# Nanobody mutations against a Halieaceae cupin

The target was a cupin from Halieaceae, possibly a single domain of the protein.

Target sequence: MRAFASSFDTNDIEWHHIKGEPGDAYNLDYEYSLLGYDLGAGKLDMMMRFRPGGGYCEPHSHIAATSIMILQGEQHLEEQLPDGGVKKIVRKAGEYALTGRDALPHLETGGPDGAVILLSLQTDTGILFEAFDPTFNKLFDFSIEDMVERWEGR

Starting nanobody, numbered sequentially along the chain: QVQLVESGGGSVQAGGSLRLSCVASGDTSRIKIYGWFRQAPGKEREGVAALFTGTGYTYYADSVKGRFTVSLDNAKNTVYLQMNSLKPEDTALYYCAAEPPHGFSFLRRSKYKYWGQGTQVTVSA

All structures and binding effects described here were computed, not measured.

## Step 1: S105R

Predicted affinity for the S105R variant went down. In CDR3 of the binder, S105 had formed a hydrogen bond with target D24. Arginine might seem a natural partner for aspartate, but the variant could not be placed reliably on the target, so its contacts were unknown. The starting design remained the parent sequence.

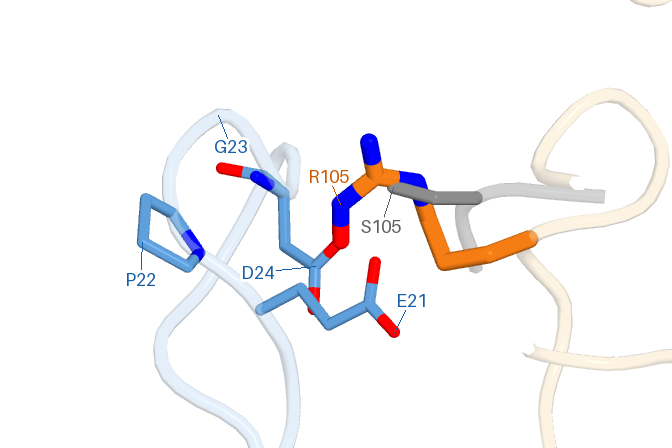
S105R beside target E21, P22, G23 and D24, with the old side chain in gray, the new one in orange and target residues in blue. Here and below, any dashes link polar atoms that lie close in one sampled model; the discussion ignores those that don't recur across predictions.

## Step 2: R30Q

R30Q produced weaker predicted binding and was dropped. The binder's R30, in CDR1, had rested against target E145 and D146 and formed salt bridges with D146 and E149, all on an acidic helical stretch. Glutamine can hydrogen-bond but has no charge to offer these carboxylates. That loss was a likely cause, although the variant yielded no dependable model of the complex.

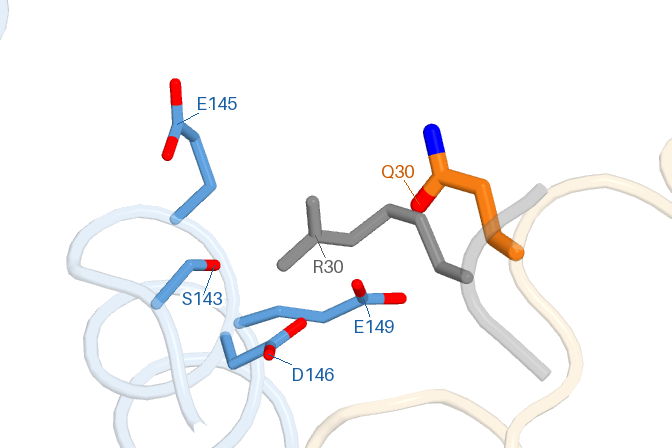
R30Q near target S143, E145, D146 and E149.

## Step 3: R30I

Against the parent sequence, the R30I variant was predicted to bind far more weakly, and it was discarded. Its position on the target was again uncertain. Isoleucine can make neither arginine's salt bridges nor glutamine's side-chain hydrogen bonds. Together, the two substitutions suggested that the target's acidic helix preferred a positive partner and tolerated a polar one better than a hydrophobic one.

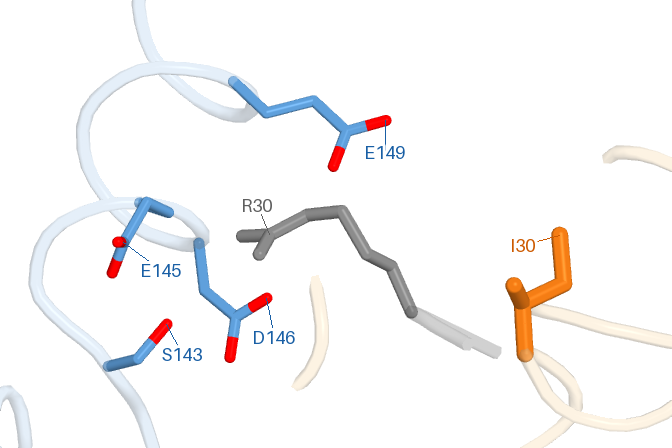
R30I near target S143, E145, D146 and E149.

## Step 4: G103F

With G103F included, the binder was expected to underperform the parent sequence, so glycine stayed. Binder G103, in CDR3, had only grazed target L28, and no trustworthy binding geometry emerged for the variant. The ring may have lacked room, or the loop may have needed a backbone shape that glycine adopts more easily.

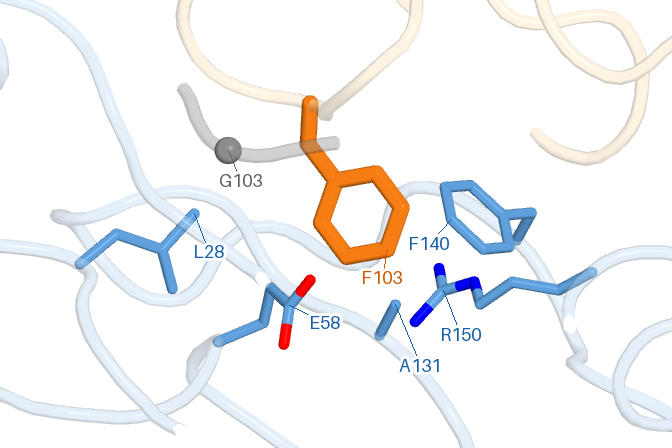
G103F laid onto the earlier design's pose, with target L28, E58, A131, F140 and R150.

## Step 5: K32R+R108Y

For the K32R+R108Y variant, the computed strength of binding shrank sharply, and neither mutation was kept. The binder's K32, in CDR1, had lain against target F140, hydrogen-bonded to the D141 backbone and formed a salt bridge with D146. Its R108, in CDR3, had paired with target E21 and hydrogen-bonded to the P22 backbone.

Arginine at 32 retained the charge in a bulkier group, while tyrosine at 108 removed the charge that matched target E21. With no reliable complex and neither mutation tried alone, the loss could not be assigned to one of them.

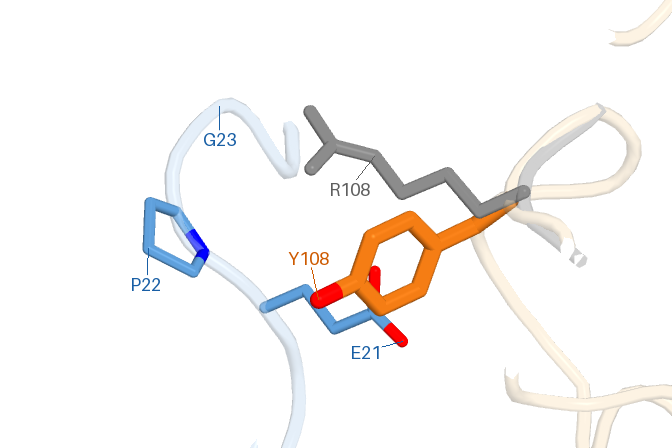
R108Y laid onto the earlier design's pose, with target E21, P22 and G23.

## Step 6: F104Y

With F104Y installed, the nanobody was predicted to be an inferior binder, and the mutation was rejected. Binder F104, in CDR3, had nestled among target Y26, E58, P59 and P134. Tyrosine adds only a hydroxyl, but that group needs space and a hydrogen-bond partner, which this largely nonpolar site may not have supplied. The variant's placement was too uncertain to check this.

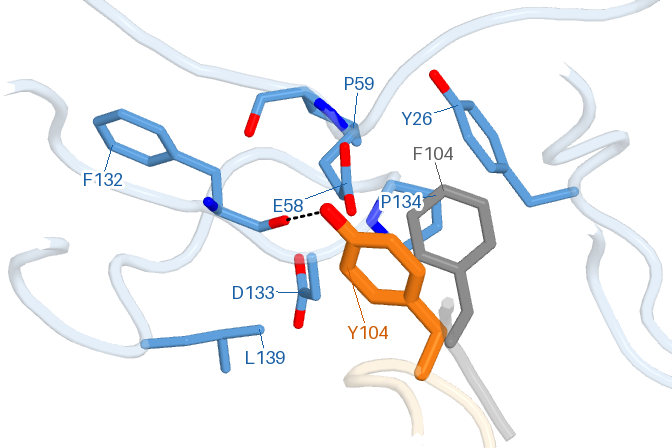
F104Y among target Y26, E58, P59, F132, D133, P134 and L139.

## Step 7: G54Q

Predicted affinity rose with G54Q, and this variant became the parent sequence. Binder G54, in CDR2, had made no consistent contact with the target. Glutamine reached the target strand, lying against F140 and hydrogen-bonding to the backbone of D141. Its methylenes suit an aromatic neighbor and its amide suits an exposed peptide group, so the gain probably came from engaging both at a previously idle position.

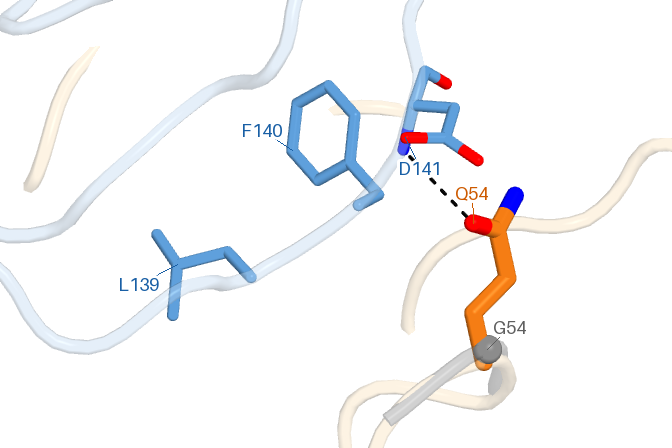
G54Q beside target L139, F140 and D141.

## Step 8: F52H

F52H gave much weaker predicted binding and was not carried forward. The binder's F52, in CDR2, had covered target L139 and F140, a hydrophobic patch on the same strand. Histidine is also a flat ring, but it is smaller and more polar, and burying its nitrogens without partners is costly. This was a plausible explanation, though the variant could not be positioned with confidence.

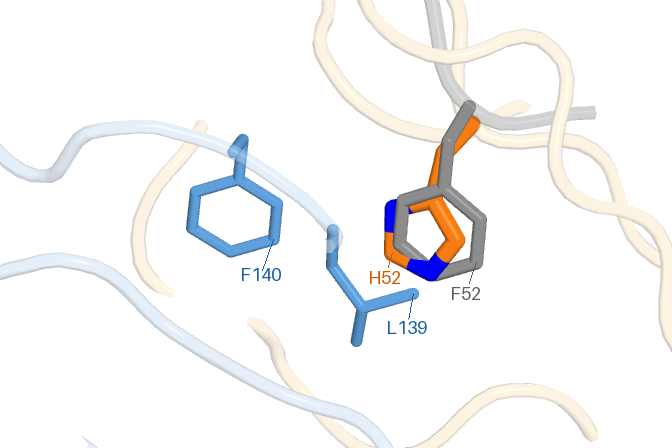
F52H beside target L139 and F140.

## Step 9: F104L

Compared with the parent sequence, the F104L variant bound more tightly in the prediction and replaced it, with Q54 retained. In the outgoing parent, binder F104 had touched target Y26, E58, P59, F132, D133, P134 and L139. Leucine kept Y26, E58 and P134, gave up the rest, and picked up D24 and L28. Elsewhere, binder Y59 settled against target D133.

The site evidently did not require an aromatic ring. Given the tyrosine result, a compact, branched hydrophobe seemed to fit it better than a larger or more polar side chain.

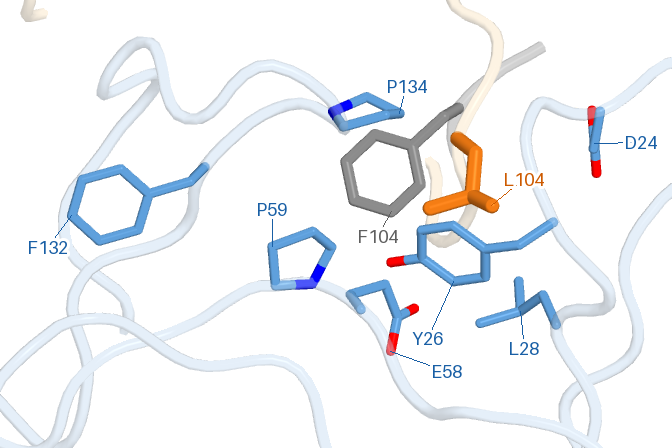
F104L among target D24, Y26, L28, E58, P59, F132 and P134.

## Step 10: S105R

On the updated parent sequence, the binder carrying S105R was again expected to fall short, and serine was kept. This time the contacts could be read: binder R105 leaned against target D24 but neither preserved serine's hydrogen bond nor formed a salt bridge. Opposite charges pair well only when their geometry allows, and the short hydroxyl side chain appeared better placed here.

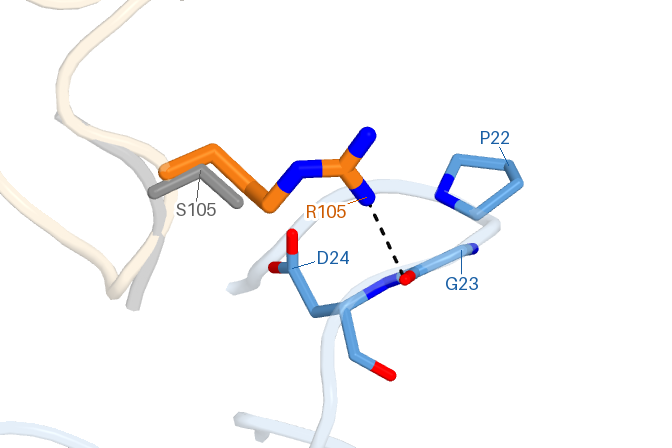
S105R beside target P22, G23 and D24.

## Step 11: P100N+H102W

For the P100N+H102W variant, predicted binding grew stronger, and both CDR3 mutations joined the parent sequence. Binder position 100 had no lasting target contact as either proline or asparagine. Binder H102 had touched target I18, whereas W102 lay against F140, F142 and R150. Meanwhile, binder R30 and K32 lost their hydrogen bonds to the target backbone at E145 and D141, respectively.

A broad indole ring suits phenylalanine neighbors and can stack with arginine, which made W102 an attractive explanation. However, removing proline could also have reshaped the loop, so the gain belonged to the pair.

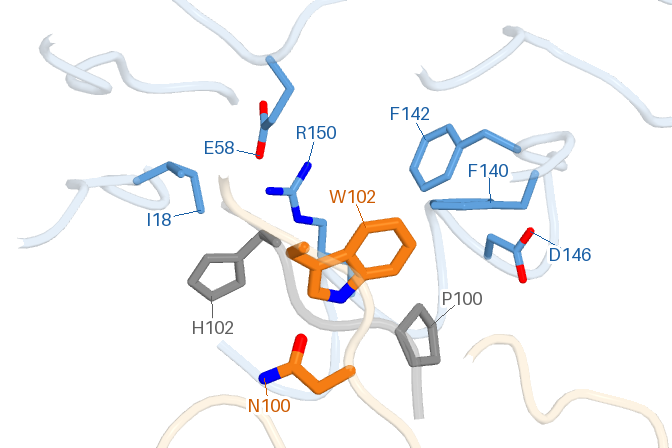
P100N+H102W with target I18, E58, F140, F142, D146 and R150.

## Step 12: F52I

With F52I installed, the nanobody was modelled as a poorer binder, so phenylalanine stayed. Binder I52 still touched target L139 but no longer reached F140. Binder Y57, P101 and W102 also lost contact with target L139, F140 and R150, respectively. New hydrogen bonds from binder K32 to the target D141 backbone and from binder N100 to target E149 did not compensate, nor did binder W102 meeting target E58.

Taken with F52H, this suggested that position 52 needed a side chain both hydrophobic and large enough to span the patch.

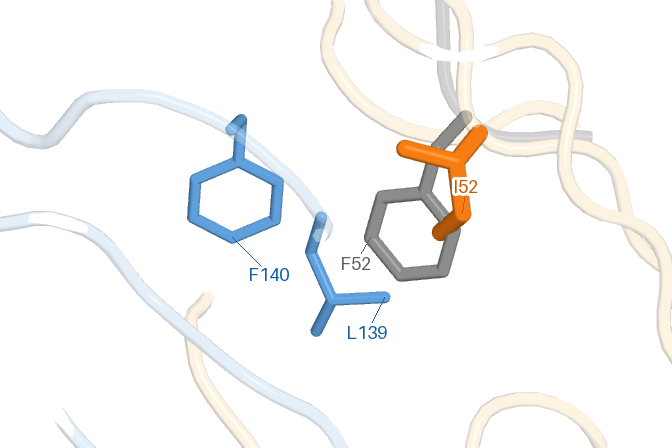
F52I beside target L139 and F140.

## Step 13: I31V+S105R

Predicted affinity fell for the I31V+S105R variant, and both mutations were dropped. Binder position 31, in CDR1, made no persistent target contact before or after. Binder R105 traded serine's hydrogen bond with target D24 for hydrogen bonds to the P22 and G23 backbone, while resting against G23 and D24. Among other shifts, binder P101 left target F140 and binder L104 left target E58.

The result agreed with the earlier S105R steps, and arginine again formed no salt bridge with target D24. A contribution from I31V could not be excluded.

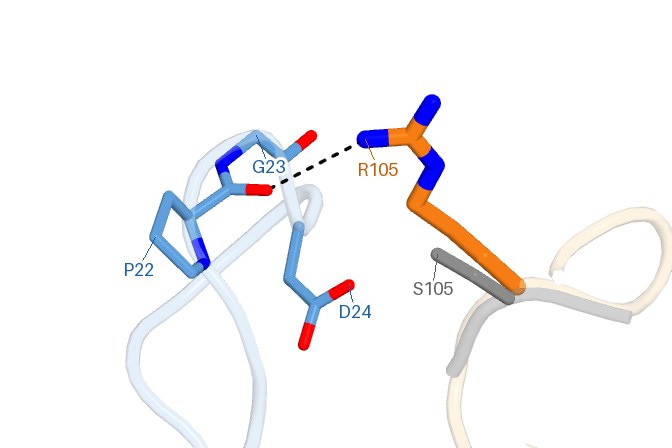
S105R beside target P22, G23 and D24.

## Step 14: Y57V+P101Y

Y57V+P101Y left predicted binding essentially unaltered, and the parent sequence was retained. In CDR2, binder Y57 had hydrogen-bonded to target N137 and touched both N137 and L139, while valine kept only the L139 contact. In CDR3, binder P101 had touched target F140, while tyrosine reached F142 and R150. Binder W102 lost its own contact with R150, and binder T55 lost a hydrogen bond to the target K138 backbone.

A loss at one position may have offset a gain at the other, or both mutations may have mattered little.

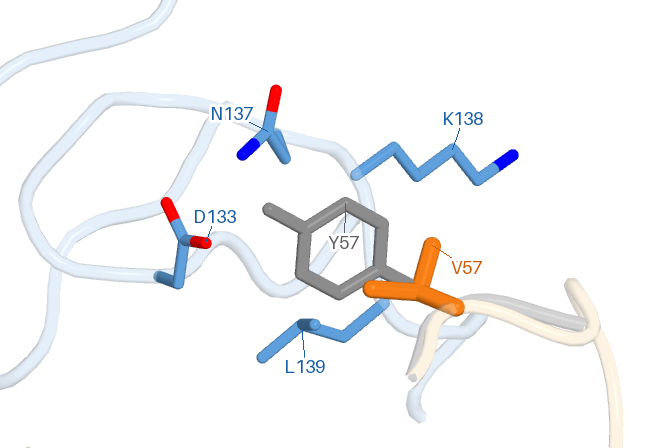
Y57V near target D133, N137, K138 and L139.

## Step 15: E99D

The E99D variant and the parent sequence were predicted to bind about equally, so the mutation was not adopted. Binder E99, in CDR3, had sat near the like-charged target E149, and the shorter aspartate had no regular target contact. Any repulsion relieved was apparently minor or offset. Binder K32 regained its hydrogen bond to the target D141 backbone and some CDR3 contacts shifted, but similar changes had accompanied poorer variants and explained little.

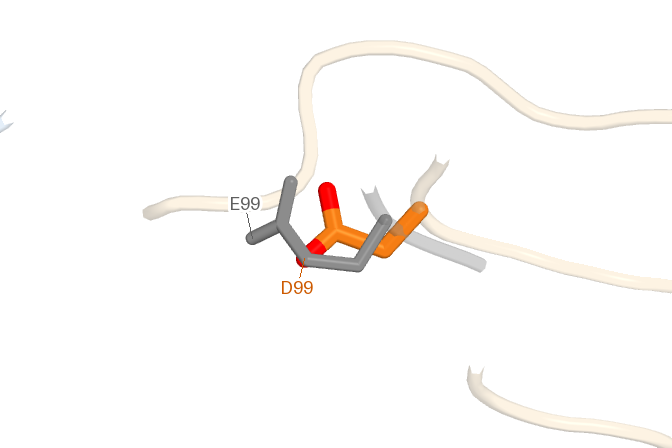
E99D, with no target residue close enough to be drawn.

## Step 16: L104G

With L104G included, the binder was expected to trail the parent sequence, and leucine was kept. Binder L104 had fitted among target D24, Y26, L28, E58 and P134, whereas glycine only brushed D24, Y26 and L28. The neighboring binder S105 also lost its hydrogen bond to target D24. Removing the side chain probably left the site unfilled and loosened the loop. Across the residues tried here, the predictions favored a medium-sized hydrophobe.

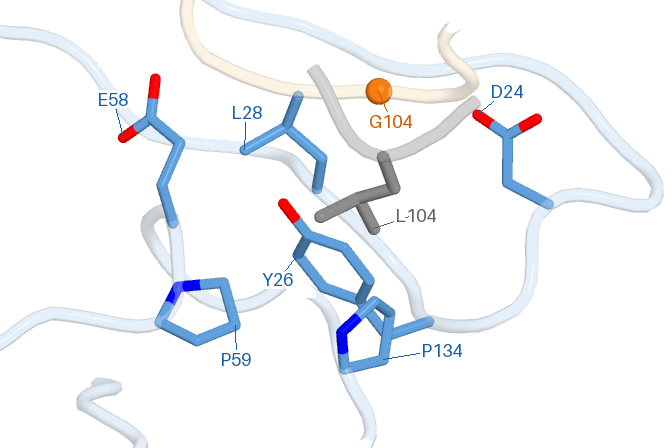
L104G among target D24, Y26, L28, E58, P59 and P134.

## The overall best design

The best design came from step 11 and carried G54Q+P100N+H102W+F104L. It was predicted to bind far better than the starting nanobody, with a confidently modelled interface.

Final sequence: QVQLVESGGGSVQAGGSLRLSCVASGDTSRIKIYGWFRQAPGKEREGVAALFTQTGYTYYADSVKGRFTVSLDNAKNTVYLQMNSLKPEDTALYYCAAENPWGLSFLRRSKYKYWGQGTQVTVSA

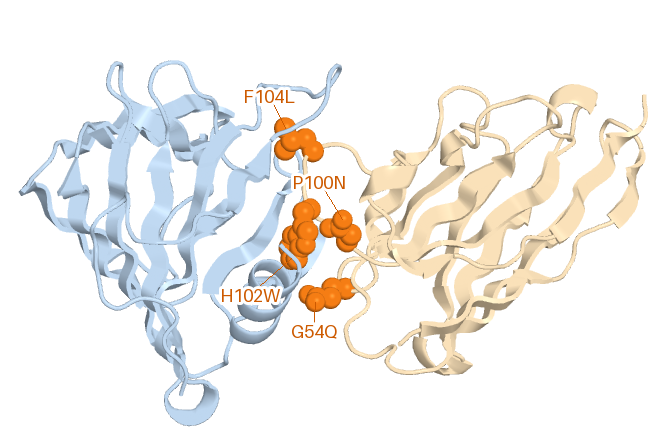
The whole final complex, with the target in pale blue, the binder in pale orange and side chains that differ from the start as orange spheres.

## What the target wanted from a binder

The predictions favored broad coverage of the target's hydrophobic strand at L139, F140 and F142. Binder position 52 did best as phenylalanine, and position 54 gained from a glutamine that reached both F140 and the D141 backbone. Binder T55, Y57, Y59, P101 and F106 surrounded this patch, while W102, favored together with N100, extended the coverage to target F142 and R150. At the site lined by target Y26, L28 and P134, leucine was the preferred binder residue at 104.

The target's acidic residues were matched by positive or small polar side chains. Binder R30 and K32 paired with the helical stretch bearing E145, D146 and E149, binder R108 and S110 engaged E21, and binder S105 hydrogen-bonded to D24.

On the binder, the predictions argued against removing the charge at 30, putting histidine or isoleucine at 52, placing a bulky ring at 103, using tyrosine or glycine at 104, and combining K32R+R108Y. They also repeatedly disfavored arginine at 105, despite the acidic target residue beside it.